Reading the interface between a minibinder and an IS110 family transposase

The residue that stands out at this site is a phenylalanine on the target, flanked in sequence by an arginine and an aspartate. A binder that reaches it must offer something greasy to the ring and something suitably charged to its neighbors. The target is an IS110 family transposase from Bacillota, or possibly one domain of it; such enzymes move IS110 insertion sequences from one DNA site to another. All structures and binding outcomes described here were computed by a structure prediction model, not measured in a laboratory.

Target sequence: MVKRGSSQLRYTLINCCLPLIRFDMTFAAYYAKKRGEGKPHRVAITHVAKKLIRVIYALEKQDIDFNAQKFR

Starting binder sequence: DDDDEKPSLLLRILVLILRIYMKQQAGDDPEEIAKLFEKAAKIIKKMKKDKKSKEELKEVKPVLKSLIKYASDDEKVVYKALKSALD

The two are predicted to dock like this:
């Protein structure tokens, strides 16, 4: 409803992406792919942040589906 | 790289922190936030047992410090608790 600020969300997402491109093999490969396409760091990290958003929704969905299967 | 189907512990902890943040901004139920906190604390405990994962936990600390800096006093409690668990 009322948002604290979209810039805080963006900063938090980027702060999460930085360790992921260093230590998570999937995110590191995705970042490297975008850099290999000629995209500068700023643009590549934006793509990584979009991937992270998709992963957040996917993992939340898994929690919901797991609970539904468990109580069937 | 052949086993990239499983999310890393680092990814899982960062996603849980982000989910807590998003639920706080939406004004969601404290019980849901508490469930996410418990999951995050379990992962931190697991990561502290492994030398490689413990190194990765050092990178979670700046994320929590940033959230603490911008959060209201009530919102800070969960991030401070997670940050203390890193130690």
């Amino acid at each position: 409803m009322v948002k604290r600020g979209s810039s805080q969300l963006r900063y938090t997402l980027i702060n999460c992406c930085l360790p992921l491109i260093r230590f998570d093999m999937t995110f590191a490969a995705y970042y490297a792919k975008k850099r290999g396409e000629g995209k500068p760091h700023r643009v590549a990290i934006t793509h990584v942040a979009k991937k992270l958003i998709r992963v957040i929704y996917a993992l939340e969905k898994q929690d919901i589906d797991f609970n539904a299967q468990k109580f069937r | 790289d052949d086993d990239d189907e499983k999310p890393s512990l680092l990814l899982r902890i960062l996603v849980l922190i982000l989910r807590i943040y998003m639920k706080q901004q939406a004004g969601d139920d404290p019980e849901e936030i508490a469930k996410l906190f418990e999951k995050a604390a379990k992962i931190i405990k697991k990561m502290k047992k492994d030398k490689k994962s413990k190194e990765e936990l050092k990178e979670v600390k700046p994320v929590l410090k940033s959230l603490i800096k911008y959060a209201s006093d009530d919102e800070k409690v969960v991030y401070k608790a997670l940050k203390s668990a890193l130690d």

The phenylalanine is F23, between R22 and D24. Around it lay a largely nonpolar surface (P19, L20, F27, V55, I56, L59), with basic K51 and R54 on one side and acidic E60 and D63 on another. The 87-residue binder met it mainly with two helices. On helix 1, L10, L11, L14, V15 and L18 covered the greasy surface, while R19 faced the acids. On helix 3, E56 lay against F23 and E59 paired with R22. Each mutant below is compared with the parent sequence, meaning the best design up to that point.

The first mutant carried L10F. L10, on helix 1, rested against the target's P19, L20 and F23. The mutant was predicted to bind more weakly, and the parent sequence was kept. F10 touched the same three residues, so no contact was lost there; the bulkier ring probably fitted the same space less well.

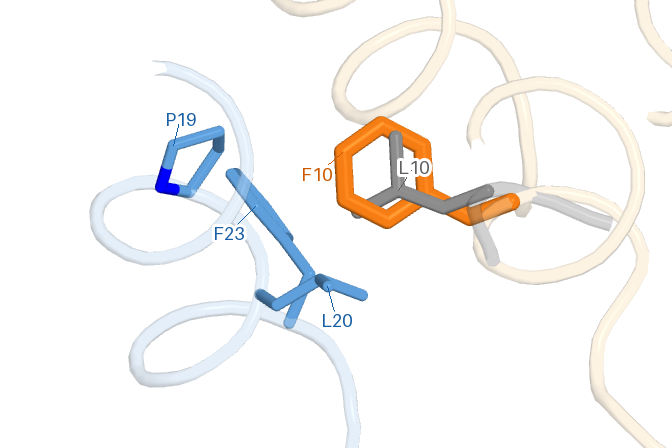
Close-up of L10F with the target's P19, L20 and F23; the old side chain is gray, the new one orange and the target's residues blue. These views use one predicted model apiece and draw its polar contacts as dashes; only those that persist from model to model count as bonds in the text.

Next came D1M, at the very start of the binder's N-terminal loop, where D1 had no lasting contact with the target. The score hardly moved, and the swap was not carried forward. M1 made no lasting contact either, which probably explains why so large a change in chemistry mattered so little.

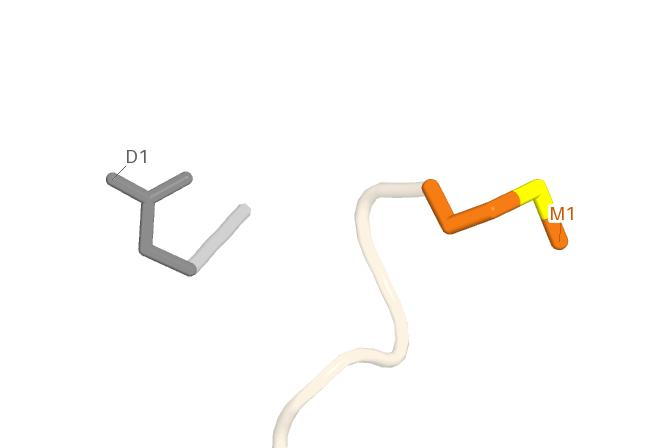
Close-up of D1M, with the old binder laid onto the new pose and no target residue near enough to draw.

The third mutant combined D4N, L10N and Y21R. D4, in the loop, had touched nothing steadily; L10 covered P19, L20 and F23; Y21, further along helix 1, lay against Q8 and L9. The modelled interaction became far weaker, and the parent sequence stood. The model gave no reliable placement for the mutant, so its contacts cannot be read. Polar N10 would be expected to suit a nonpolar patch poorly, but the three swaps were never separated.

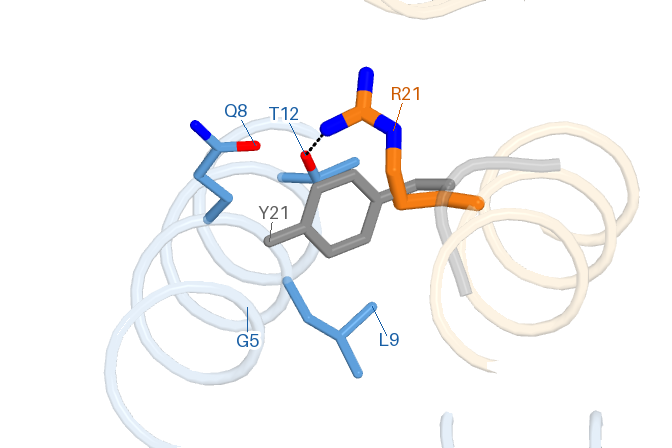
Close-up of Y21R with the target's G5, Q8, L9 and T12.

D3L changed another loop residue, one that had made no steady contact with the target. This mutant was predicted to strengthen binding, and it became the new parent sequence. L3 settled against A58 and L59, and its neighbor D2 now formed salt bridges with K51 and R54. The likely reason is that a nonpolar side chain suits the nonpolar residues there better than a charged one.

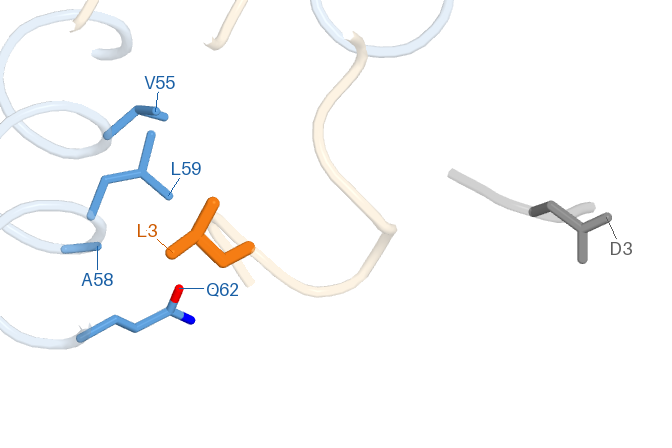
Close-up of D3L with the target's V55, A58, L59 and Q62, the old binder laid onto the new pose.

The next mutant joined L10Q, R19W and L67E. L10 covered P19, L20 and F23; R19 lay along E60 and formed a salt bridge with D63; L67, on helix 3, touched T12. By the score the mutant was far inferior, so the parent sequence remained. Again the model did not settle on a trustworthy pose. Losing a positive charge opposite two acids may have hurt, though the blame cannot be divided among the three.

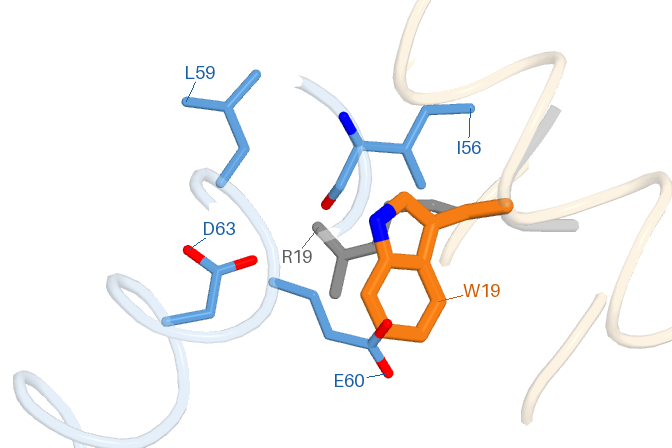
Close-up of R19W with the target's I56, L59, E60 and D63, the mutant laid onto the earlier pose.

L11F tested the helix 1 leucine that sat among L20, F27 and V55. Predicted binding fell sharply, and the swap was dropped. F11 kept all three contacts, but D2, well away in the loop, lost its salt bridges with K51 and R54. The larger ring may have shifted how the binder sat, an inference from size alone.

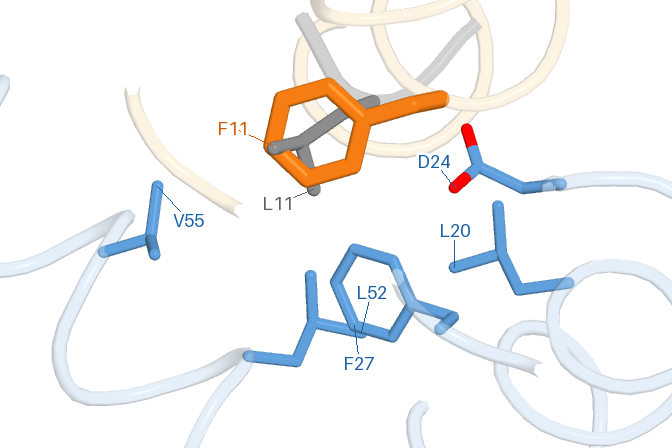
Close-up of L11F with the target's L20, D24, F27, L52 and V55.

In V15W, a helix 1 valine that had touched I56 and L59 gave way to the largest side chain available. The mutant was predicted to bind more weakly and was not kept. W15 actually gained contacts, reaching E60 and D63 and hydrogen-bonding to E60. Meanwhile, the binder's L18 lost L52 and I56. The bulky ring system probably crowded its surroundings, so that local gains came at a cost nearby.

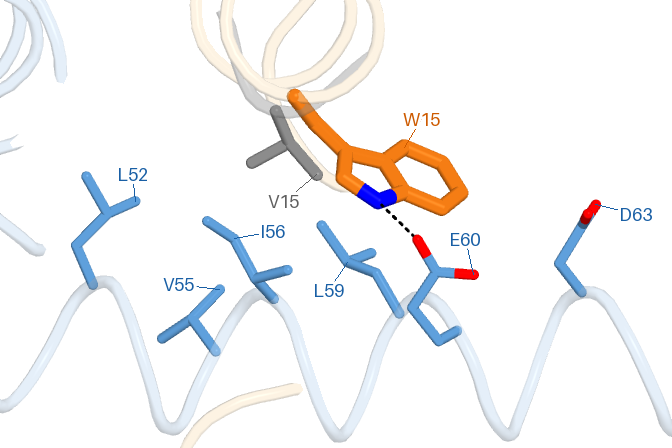
Close-up of V15W with the target's L52, V55, I56, L59, E60 and D63.

L11I returned to position 11 with a side chain of the same size and greasiness but a different shape. L11 had touched L20, F27 and V55. The mutant was far inferior by the score, and the parent sequence held. I11 kept L20 and F27, exchanged V55 for D24, and left L3 without its contact to A58. These modest shifts do not readily account for so large a drop.

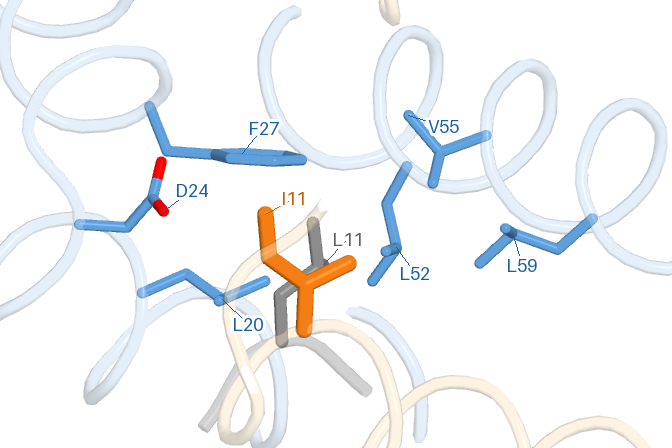
Close-up of L11I with the target's L20, D24, F27, L52, V55 and L59.

Y21F removed only a hydroxyl group from the tyrosine that lay against Q8 and L9. The score showed no real difference, and the parent sequence was retained. F21 touched the same two residues, which suggests that the aromatic ring did most of the work here.

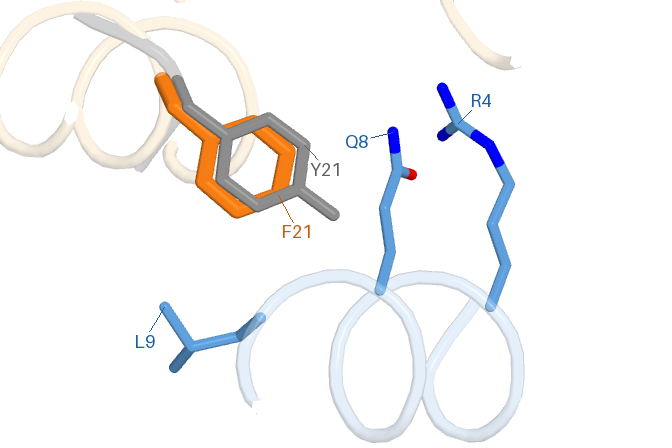
Close-up of Y21F with the target's R4, Q8 and L9.

The next mutant combined D1E, L10M and E59K. D1 only grazed K51; L10 covered P19, L20 and F23; E59, on helix 3, lay against P19 and F23 and formed a salt bridge with R22. Predicted binding was far weaker, and none of the swaps was kept. E1 had no lasting contact, M10 lost L20, and K59 placed a positive charge near the positive R22. D2 also lost its salt bridges. Repulsion at R22 is a plausible contributor, but no mutant tested it alone.

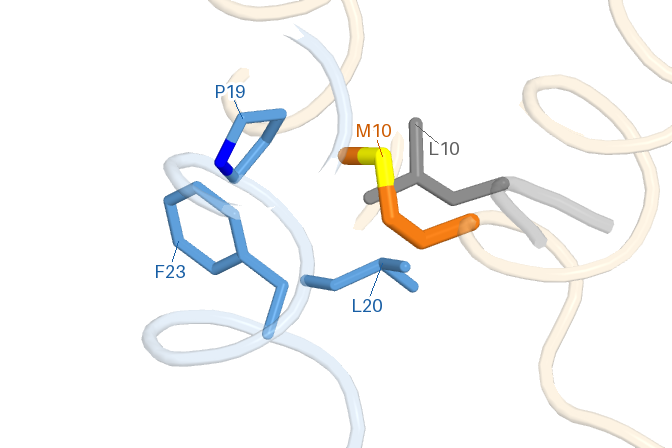
Close-up of L10M with the target's P19, L20 and F23.

Another triple mutant carried L10Y, Y21E and E75N. L10 and Y21 had their usual partners (P19, L20 and F23 for one, Q8 and L9 for the other), while E75, on helix 4, formed a salt bridge with R4. The modelled interaction was much weaker, and the parent sequence stayed. With no dependable pose, the new contacts are unknown. E21 gave up an aromatic ring and N75 a charge opposite R4, and either loss could have contributed.

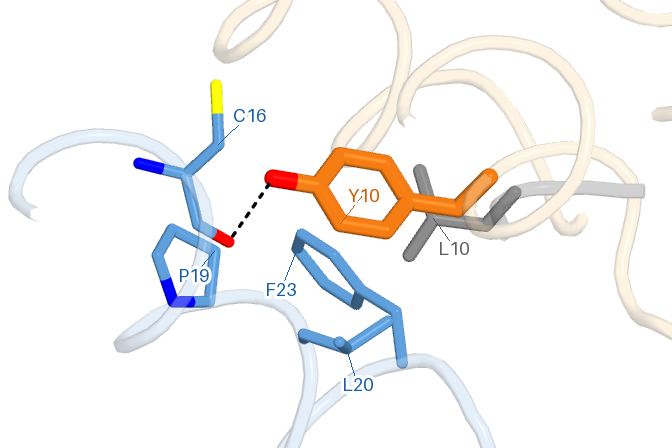
Close-up of L10Y with the target's C16, P19, L20 and F23.

L11T put a smaller, polar side chain where L11 had met L20, F27 and V55. The mutant was inferior by the score, and it was set aside. T11 hydrogen-bonded to D24 and still touched F27, but its contacts with L20 and V55 were gone. One polar contact probably did not repay the lost nonpolar ones.

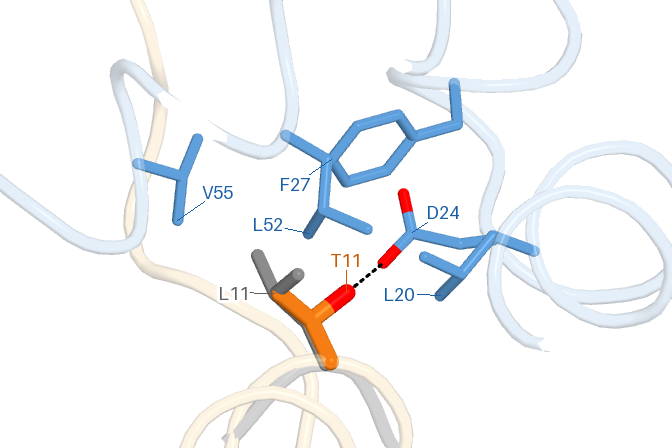
Close-up of L11T with the target's L20, D24, F27, L52 and V55.

D2N, S8P and E59D were then made together. D2 held K51 and R54 by salt bridges, S8 in the loop hydrogen-bonded to D24, and E59 touched P19 and F23 while pairing with R22. The mutant was predicted to bind far more weakly, leaving the parent sequence in place. N2 had no lasting contact, P8 only skimmed D24, and D59 kept all its partners. L3 also came away from A58 and L59. Losing the charge at position 2 fits the missing salt bridges, though its share of the drop is unknown.

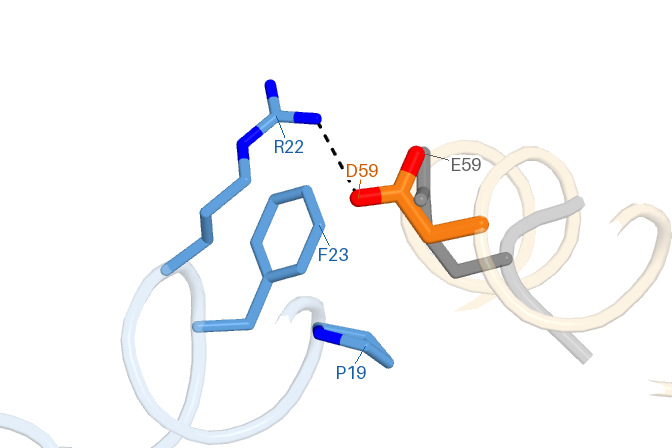
Close-up of E59D with the target's P19, R22 and F23.

The next mutant joined D1N, E56Q and P62G. D1 merely grazed K51, E56 on helix 3 lay against F23, and P62 on the same helix had no steady contact. This combination was predicted to bind more tightly and became the new parent sequence. N1 and G62 touched nothing steadily, and Q56 stayed on F23. The visible gain was next door: the binder's E55 now paired with R22 and touched F23. That extra pairing of opposite charges may have helped, but the contacts alone cannot show which swap produced it.

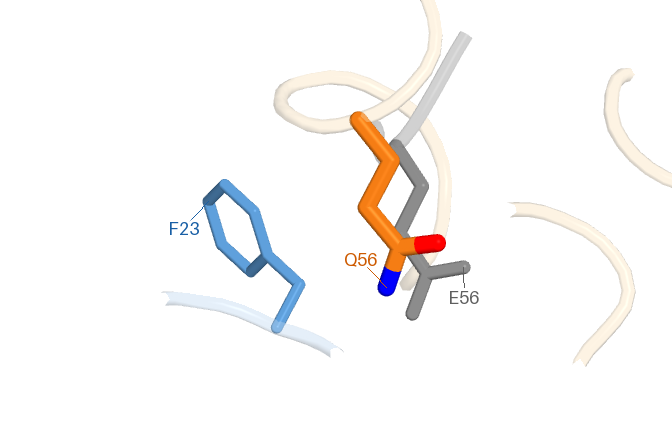
Close-up of E56Q with the target's F23.

L14P, R19Q and V63F followed as a set. L14 touched C16 and L20, R19 served E60 and D63, and V63 on helix 3 lay against N15 and C16. The mutant was far inferior by the score, so the parent sequence went unchanged. No pose could be trusted. Proline commonly disrupts a helix, which makes L14P a suspect, not a proven cause.

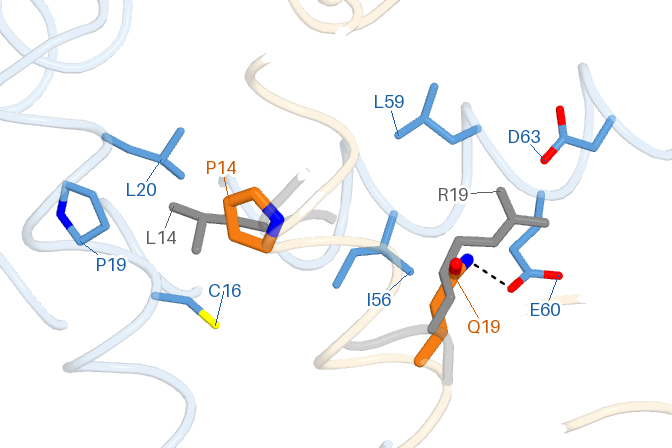
Close-up of R19Q and L14P with the target's C16, P19, L20, I56, L59, E60 and D63.

D4E lengthened a loop side chain that had no steady target contact. The outcome was level with the parent sequence, which was kept. E4 also touched nothing steadily. The charge was unchanged and the position faced no partner, so a flat result is reasonable.

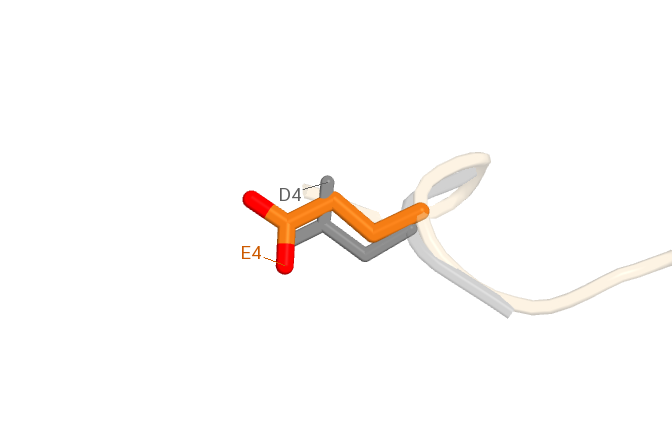
Close-up of D4E, with no target residue near enough to draw.

N1S, S8P and E59D came next. N1 had no steady contact, S8 hydrogen-bonded to D24, and E59 touched P19 and paired with R22. The mutant was predicted to weaken binding and was not adopted. S1 remained without contact, P8 only skimmed D24, and D59 kept R22 while also touching F23. D2 lost both salt bridges. The weakened S8 contact is one possible reason, since proline cannot replace serine's hydroxyl.

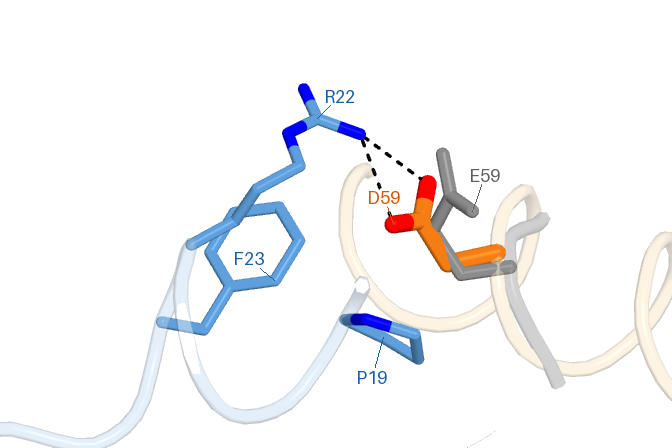
Close-up of E59D, made alongside N1S and S8P, with the target's P19, R22 and F23.

The following mutant combined L11V, D28E and A71M. L11 touched L20, F27 and V55; D28 and A71, both in loops, had no steady contacts. The score was about even, and the parent sequence stayed. V11 met L20, D24 and F27, E28 touched nothing, and M71 just reached R4. V11 stayed nonpolar, which may be why it was tolerated, though its companions could have masked a small loss.

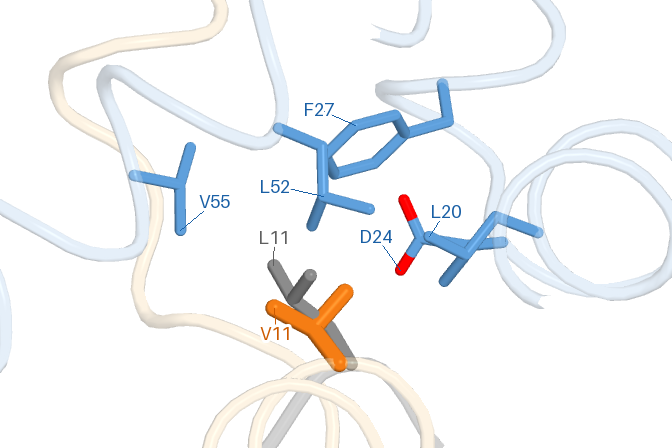
Close-up of L11V with the target's L20, D24, F27, L52 and V55.

R19T was a single swap at the position that lay along E60 and formed a salt bridge with D63. The mutant was predicted to bind more weakly, and the parent sequence was kept. T19 only grazed I56 and E60. Being short and uncharged, it could not replace the salt bridge, which probably explains the loss.

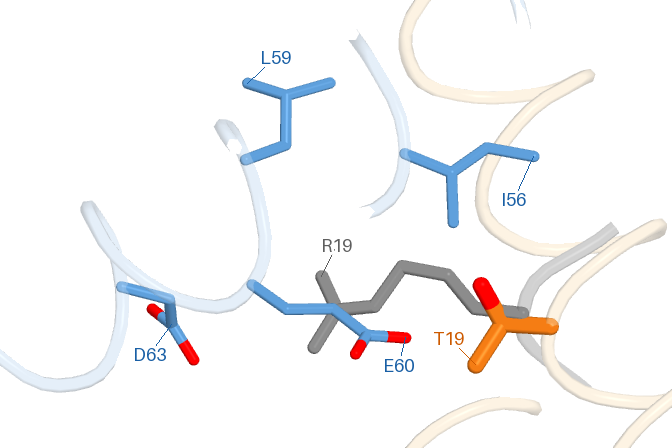
Close-up of R19T with the target's I56, L59, E60 and D63.

The best design overall was therefore the starting binder with D3L, D1N, E56Q and P62G. It was predicted to bind more tightly than the start.

Final binder sequence: NDLDEKPSLLLRILVLILRIYMKQQAGDDPEEIAKLFEKAAKIIKKMKKDKKSKEQLKEVKGVLKSLIKYASDDEKVVYKALKSALD

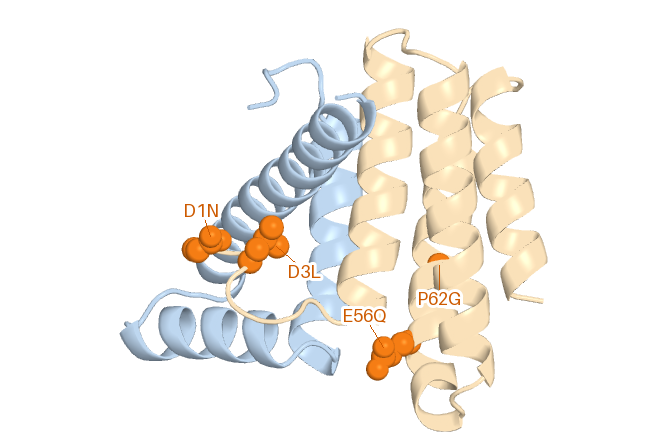
The whole final complex, with the target pale blue, the binder pale orange and the side chains that differ from the start as orange spheres.

Taken together, the predictions favor a binder whose helix 1 presents fitted nonpolar side chains to the target's greasy surface. At position 10, leucine against P19, L20 and F23 outscored phenylalanine; other replacements were tried only in combinations, all of which scored far worse. At position 11, leucine outscored phenylalanine, isoleucine and threonine, while valine held level in company, so nonpolar character matters but does not explain everything. At position 15, valine was preferred to tryptophan: more contacts did not mean a better score. Position 21 favors an aromatic ring, with or without the hydroxyl.

Charge should mirror the target. The predictions favor a positive R19 facing E60 and D63, and acids facing the basic residues: D2 near K51 and R54, and E55 and E59 near R22. The evidence for these acids comes from combined swaps and remains tentative, as does the case for keeping S8 beside D24. In the loop, a nonpolar residue at position 3 suits A58 and L59, while positions 1 and 4 seem forgiving. What to avoid is oversized rings at positions 10, 11 and 15, a polar residue at 11, and loss of the positive charge at 19.